Interviewer: A proline in one of the target's loops sits ringed by binder side chains. The target is a VOC domain-containing protein from Chloroflexota, possibly just one domain of it: MMRFKHYTIAVHDLGSAVQNYKNLFGMDALNEPQHNDIGNFDSVSMGYEGKTVLQLIQSSSEDTPVARLMRDRVNEFNPHGEGVYLLAFEADDPEELAHNIESHGGRITRIPGSTNFFVHPTSSNFGFMEIFPTPK

The starting design is an 89-residue minibinder: MKKVRVIVRMDEDLVEYDPDMPGFVSVKLEDGIVLAFIPFVDENGEPYYKIPSGNNDNGLYDDEELKMLKEDLEKLKKKKGVTVTMEEE

The predicted pose of the binder on its target:
Amino acid sequence: MMRFKHYTIAVHDLGSAVQNYKNLFGMDALNEPQHNDIGNFDSVSMGYEGKTVLQLIQSSSEDTPVARLMRDRVNEFNPHGEGVYLLAFEADDPEELAHNIESHGGRITRIPGSTNFFVHPTSSNFGFMEIFPTPK
Amino acid sequence: MKKVRVIVRMDEDLVEYDPDMPGFVSVKLEDGIVLAFIPFVDENGEPYYKIPSGNNDNGLYDDEELKMLKEDLEKLKKKKGVTVTMEEE
């Protein structure tokens, strides 16, 4: 079984986006900005009463996966290429799910040393998905 | 407890760039498993790669986490032109 965990939104200015979500939707910033040293971005979890709804993320440089996606997405109505970046799901048995995807011709890309994997966008109608194990 | 960063260098012919997964590259192992990496370029213009976060947001691995990673890294190292470096924080 697979369940929704949260999604991430790539933004141009993290501080402004955090304030925007507080003002418009009454969300709380559930943590101080956290730096992800692997993807080289900063993030803030937004939600209500300690429960995360989404993460706002801002790239720290121009050569990150986040920054590359944003550049590809720029257009006249979205001058910074902001938008949904990643859909995070939990699976009770990630390996069983991975095998089921592959047995039906789907594509995955595995993360070394982790049970987490990405579902290739062409297999999920271009929803970029990462599968996490359900917490025990 | 000591933690290390893991940096991978690979010959470019081992790495596939995928236009549908922007910002990631993949390496296909002999058993058909496909691994994801994040490409970077060093100050000399040479590529290097980091392992995506998964459940590890800061990219620092302790001894227990390294044991889980080591099996995959050993499969990767069987390919010619792969170097794995571990750097203490």
């Amino acid at each position: 079984m697979m369940r929704f965990k949260h999604y991430t939104i790539a933004v141009h200015d993290l501080g402004s986006a955090v304030q925007n979500y507080k003002n418009l939707f009454g969300m709380d910033a559930l943590n101080e900005p956290q730096h992800n040293d692997i993807g080289n971005f900063d993030s803030v979890s937004m939600g209500y009463e300690g429960k995360t709804v989404l993460q706002l993320i801002q790239s720290s440089s121009e050569d990150t996966p986040v920054a590359r996606l944003m550049r590809d997405r720029v257009n006249e109505f979205n001058p910074h290429g902001e938008g949904v970046y990643l859909l995070a799901f939990e699976a009770d048995d990630p390996e069983e799910l991975a095998h089921n995807i592959e047995s039906h011709g789907g594509r995955i890309t595995r993360i070394p040393g982790s049970t987490n994997f990405f579902v290739h966008p062409t297999s999920s109608n271009f929803g970029f998905m990462e599968i996490f194990p359900t917490p025990k | 407890m000591k933690k290390v960063r893991v940096i991978v260098r690979m010959d470019e012919d081992l790495v596939e760039y995928d236009p549908d997964m922007p910002g990631f590259v993949s390496v296909k192992l002999e058993d058909g498993i496909v691994l994801a990496f994040i490409p970077f370029v060093d100050e000399n213009g040479e590529p290097y790669y980091k392992i995506p976060s998964g459940n590890n947001d800061n990219g620092l691995y302790d001894d227990e986490e390294l044991k889980m990673l080591k099996e995959d890294l050993e499969k990767l190292k069987k390919k010619k032109g792969v170097t794995v470096t571990m750097e203490e924080e």

How do they meet?

Designer: That proline is the target's P112. Beside it, the binder's third strand pairs with the backbone of target R110, while binder loops reach target F118 and F128. Every structure and outcome here is computed, not measured in an assay.

Interviewer: Does the binder substitution V34D make for tighter or looser binding?

Designer: Neither; predicted binding is about the same, so the starting design remains the current lead. Both residues hydrogen-bond to target R110 through the backbone, which may explain the tolerance.

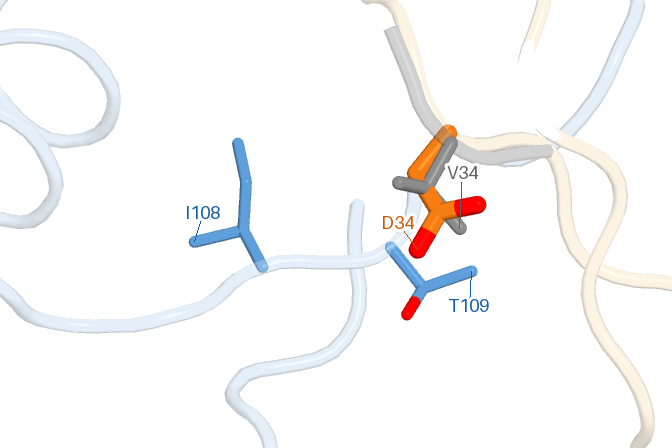
V34D near target I108 and T109, with the old side chain gray, the new one orange and target residues blue. In every panel, a dashed line is a polar contact in that particular model; a bond that most other predictions lack is treated as absent in the text.

Interviewer: With F37V+N56V, does the binder hold on any differently?

Designer: Its predicted hold is far weaker, and the pair is dropped. Binder F37 lies against target P112, while binder N56 only grazes target I38. The variant has no reliable placement, so losing the ring is only a suspected cause.

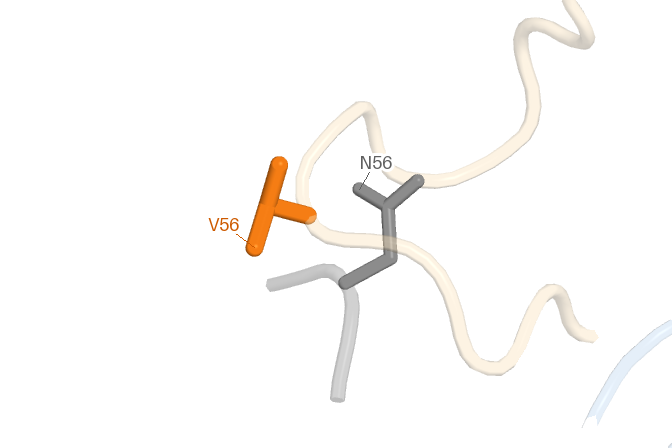
N56V, with no target residue close enough to draw.

Interviewer: Would R5W beat the current lead?

Designer: Most likely, by the prediction, and it becomes the current lead. Arginine on the first strand hardly reaches target D37, whereas tryptophan rests against both D37 and I38, and binder K3 gains a salt bridge to that D37. The broad ring plausibly covers this target loop better.

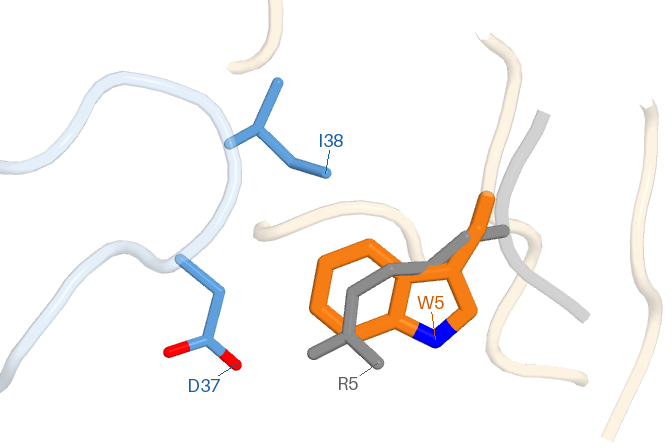
R5W beside target D37 and I38.

Interviewer: Does D20R+F37A make a better or worse binder?

Designer: A far worse one, as modelled, so it is set aside. Arginine keeps the aspartate's contacts with target T122 and F126 but brings positive charge near target R107. Alanine gives up the phenylalanine's contact with target P112. Either repulsion or lost packing could be responsible.

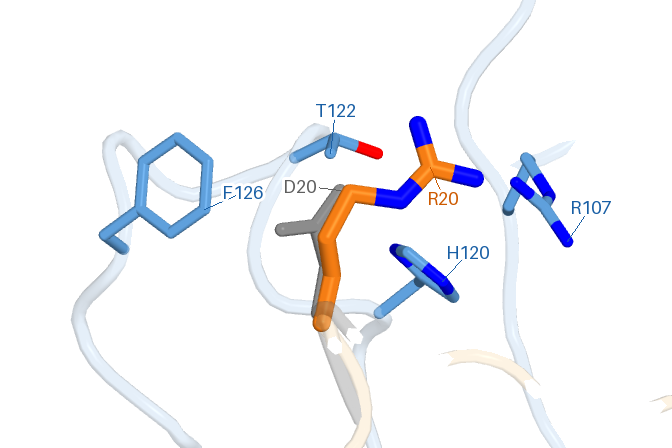
D20R among target R107, H120, T122 and F126.

Interviewer: True or false: A36V+L69F would cost some binding.

Designer: True, with a large predicted loss, and neither stays. Binder A36 nestles against target T109 and F118 while bonding to R110's backbone; binder L69, on the helix, touches target P112 and G113. Extra bulk may crowd either spot, but the variant's position is too uncertain to tell.

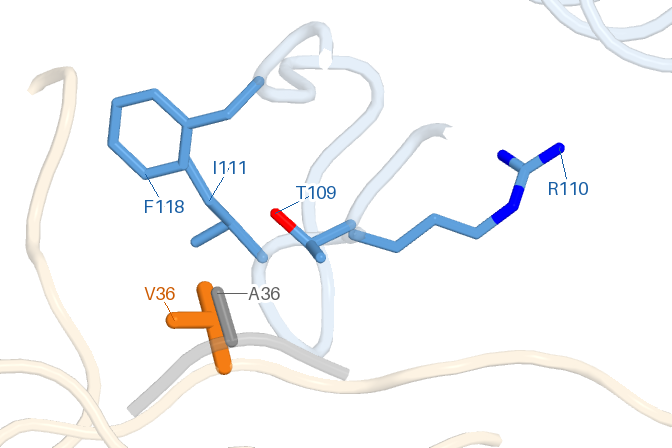
A36V with target T109, R110, I111 and F118.

Interviewer: Is S53F+L69K tighter or looser than the current lead?

Designer: Far looser, by prediction, and discarded. Binder S53 touches target I38 and bonds through its backbone to target N36. Phenylalanine may be too big there, or lysine too polar against target P112. No trustworthy complex emerges to settle it.

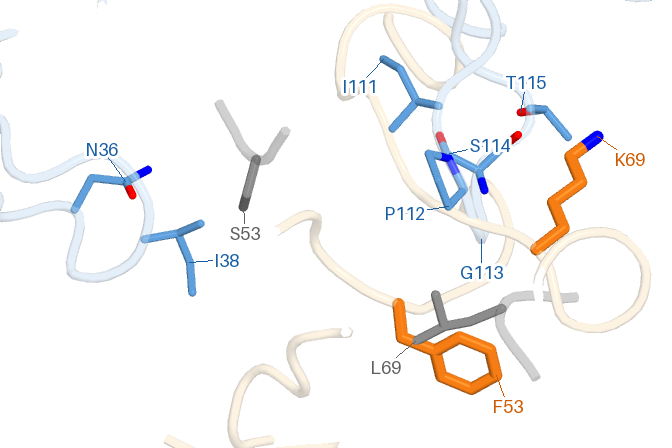
S53F+L69K laid onto the earlier design's pose, near target N36, I38, P112 and G113.

Interviewer: Does swapping in W5H+D72L change the hold?

Designer: Yes, the modelled hold drops sharply, so the current lead stands. Histidine loses the tryptophan's contacts with target D37 and I38. Leucine still touches target P112 but cannot make the aspartate's hydrogen bond to the backbone of target G113. This step cannot separate those losses.

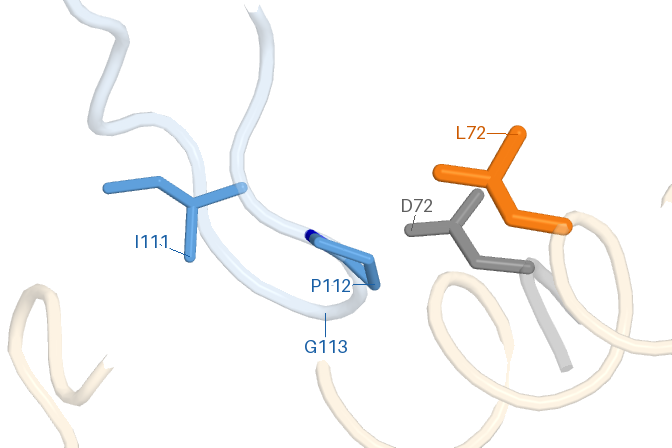
D72L beside target I111, P112 and G113.

Interviewer: Could I33V+L35A outdo the current lead?

Designer: Probably not; it is predicted to fall far short and is dropped. Valine sits closer to target R110 than isoleucine does, but alanine loses the leucine's contact with R110, keeping only target P112. Binder K3's salt bridge also goes. Trimming this strand may leave the target loop poorly covered.

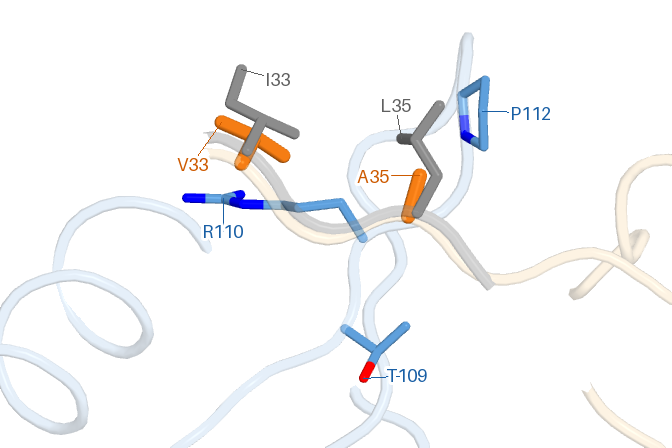
I33V+L35A near target T109, R110 and P112.

Interviewer: Is K50W better or worse?

Designer: Far worse in the prediction, and not kept. Both side chains touch target I38, but only lysine hydrogen-bonds to its backbone. A slender, flexible side chain may fit better, though that small contact change hardly explains so large a drop.

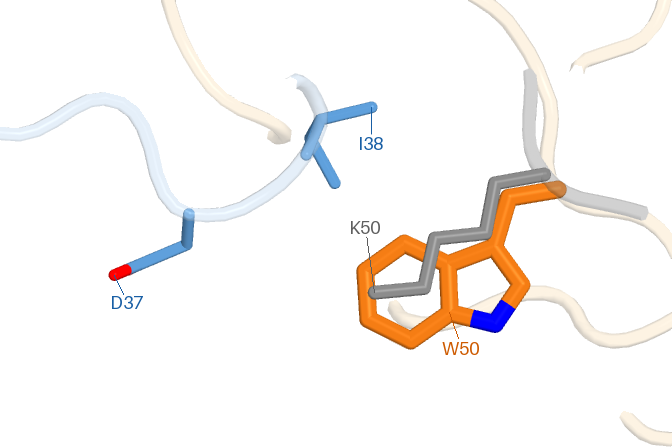
K50W beside target D37 and I38.

Interviewer: True or false: D18P would cost binding.

Designer: True, predicted binding falls, so the aspartate stays. In its binder loop it forms a salt bridge with target R107 and a hydrogen bond with target H120. Proline merely leans on H120, so the missing polar contacts or a stiffer loop may be the cause.

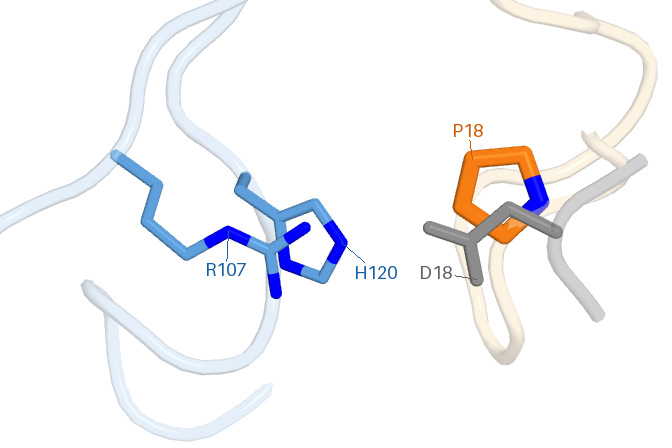
D18P near target R107 and H120.

Interviewer: Does W5F+A36P tighten or loosen binding?

Designer: It loosens predicted binding greatly and is rejected, with no dependable binding geometry. Phenylalanine offers target D37 and I38 a smaller ring, and proline lacks the backbone NH used in strand pairing, potentially disrupting the link to target R110. Neither can be singled out.

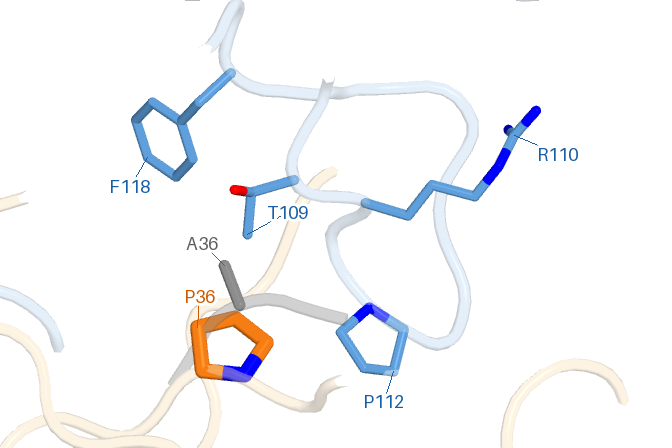
A36P with target T109, R110, P112 and F118.

Interviewer: Does the binder hold differently with P22Q+N56E?

Designer: Yes, it is predicted to hold better, and this becomes the current lead. Glutamine keeps the proline's contacts with target L69, Y85 and F128 and adds a hydrogen bond to Y85's backbone. Glutamate forms a salt bridge with target K5, where asparagine only brushes target Q55. Either may help, even as binder D18 loses its salt bridge.

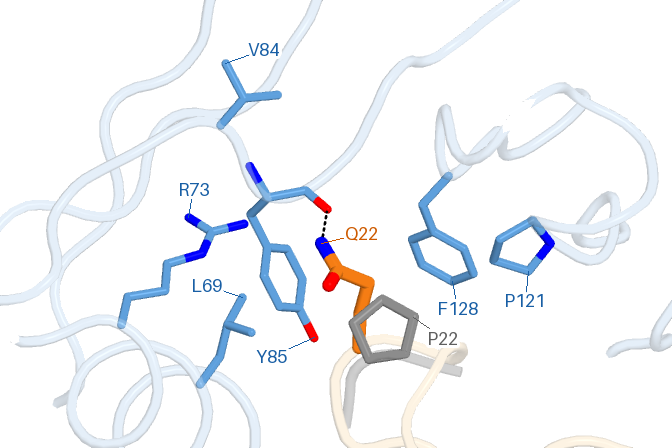
P22Q among target L69, R73, V84, Y85, P121 and F128.

Interviewer: Would K3R+N55H come out ahead?

Designer: Probably not; it falls short in the model and is left behind. Arginine loses the lysine's salt bridge to target D37 despite having the same charge. Histidine keeps the asparagine's contact with target F41 and hydrogen bond to Q55, but loses the bond to target S43. Either polar loss could matter.

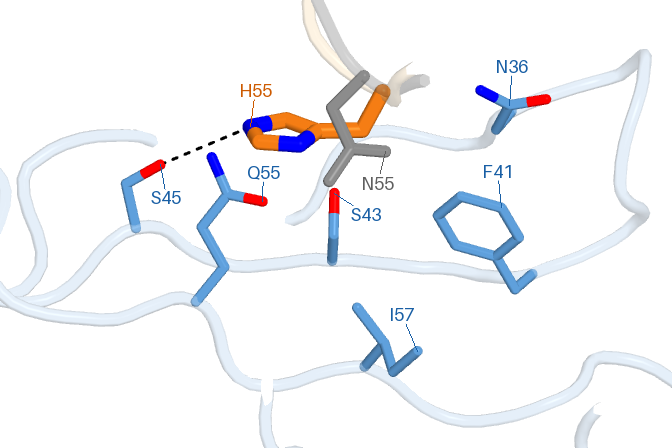
N55H near target N36, F41, S43 and Q55.

Interviewer: Does N58P give a better or worse binder?

Designer: A far worse one, computationally, so the asparagine stays. It touches target N36 and hydrogen-bonds to the backbone of target H35 and D37. Proline makes no lasting contact, and binder K3 and W5 also let go, suggesting that the asparagine steadies this whole patch.

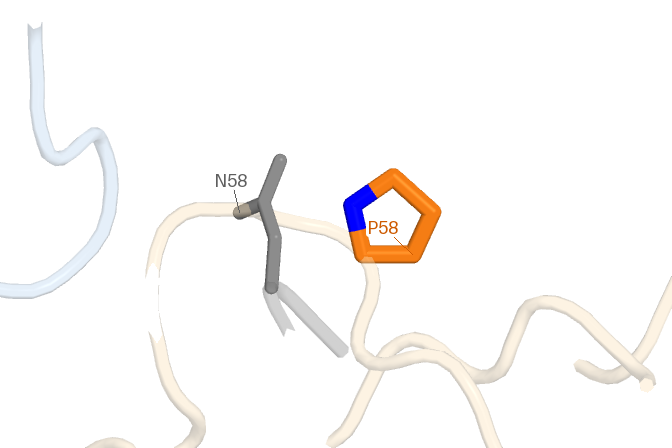
N58P, with the old binder laid onto the new pose and no target residue close enough to draw.

Interviewer: True or false: D20S+G54S would cost binding.

Designer: False; predicted binding improves, and both enter the current lead. Binder S20 keeps the aspartate's contacts with target P121 and F126. Binder S54 trades the glycine's backbone bond to target N36 for contact with target F132, while binder N55 and N58 gain hydrogen bonds to target N36 and D37. That loop may be better seated, but neither substitution is isolated.

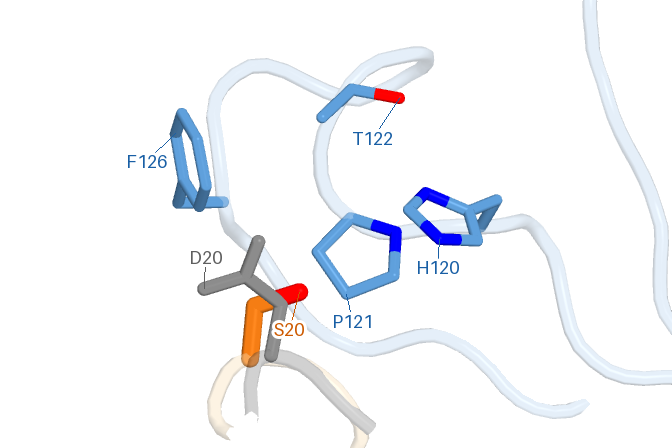
D20S near target H120, P121, T122 and F126.

Interviewer: Is D72L alone tighter or looser?

Designer: Looser, by prediction, and not adopted. Leucine again touches target P112 without bonding to G113's backbone, and binder F37 and L35 lose contact with target P112 and R110, respectively. The aspartate probably helps position that loop. The drop is smaller than with W5H included, hinting that the histidine hurts too, although the background differs.

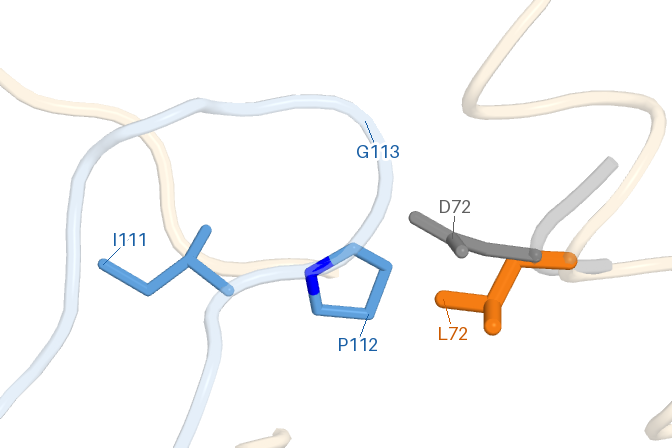
D72L alongside target I111, P112 and G113.

Interviewer: Which design is best overall?

Designer: The one carrying R5W+D20S+P22Q+G54S+N56E, with a confidently modelled interface and far better predicted binding than the start: MKKVWVIVRMDEDLVEYDPSMQGFVSVKLEDGIVLAFIPFVDENGEPYYKIPSSNEDNGLYDDEELKMLKEDLEKLKKKKGVTVTMEEE

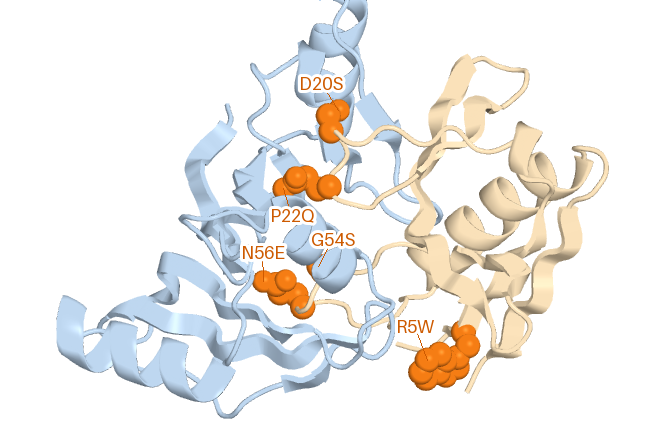
The final complex, target pale blue and binder pale orange, with side chains that differ from the start as orange spheres.

Interviewer: What does this target want from a binder?

Designer: The predictions favor a strand paired with target R110, and nonpolar cover around target P112, with binder D72 bonding to target G113. Binder A36, M21 and F24 cover the patch around target T109, F118 and F128. Keeping L35, A36, F37 and L69 in the binder looks prudent, though each changes only in paired substitutions.

Along target H35 to I38, they favor tryptophan at binder position 5, lysine at 50 and asparagine at 58. Binder D18 suits target H120. The binder's Q22 by target Y85, E56 by target K5, and serines at 20 and 54 are supported only as pairs.

They disfavor proline at binder positions 18 and 58, tryptophan at 50 and leucine at 72, all of which sacrifice hydrogen bonds. Less certainly, they argue against positive charge near target R107, and against bulk or proline at binder position 36.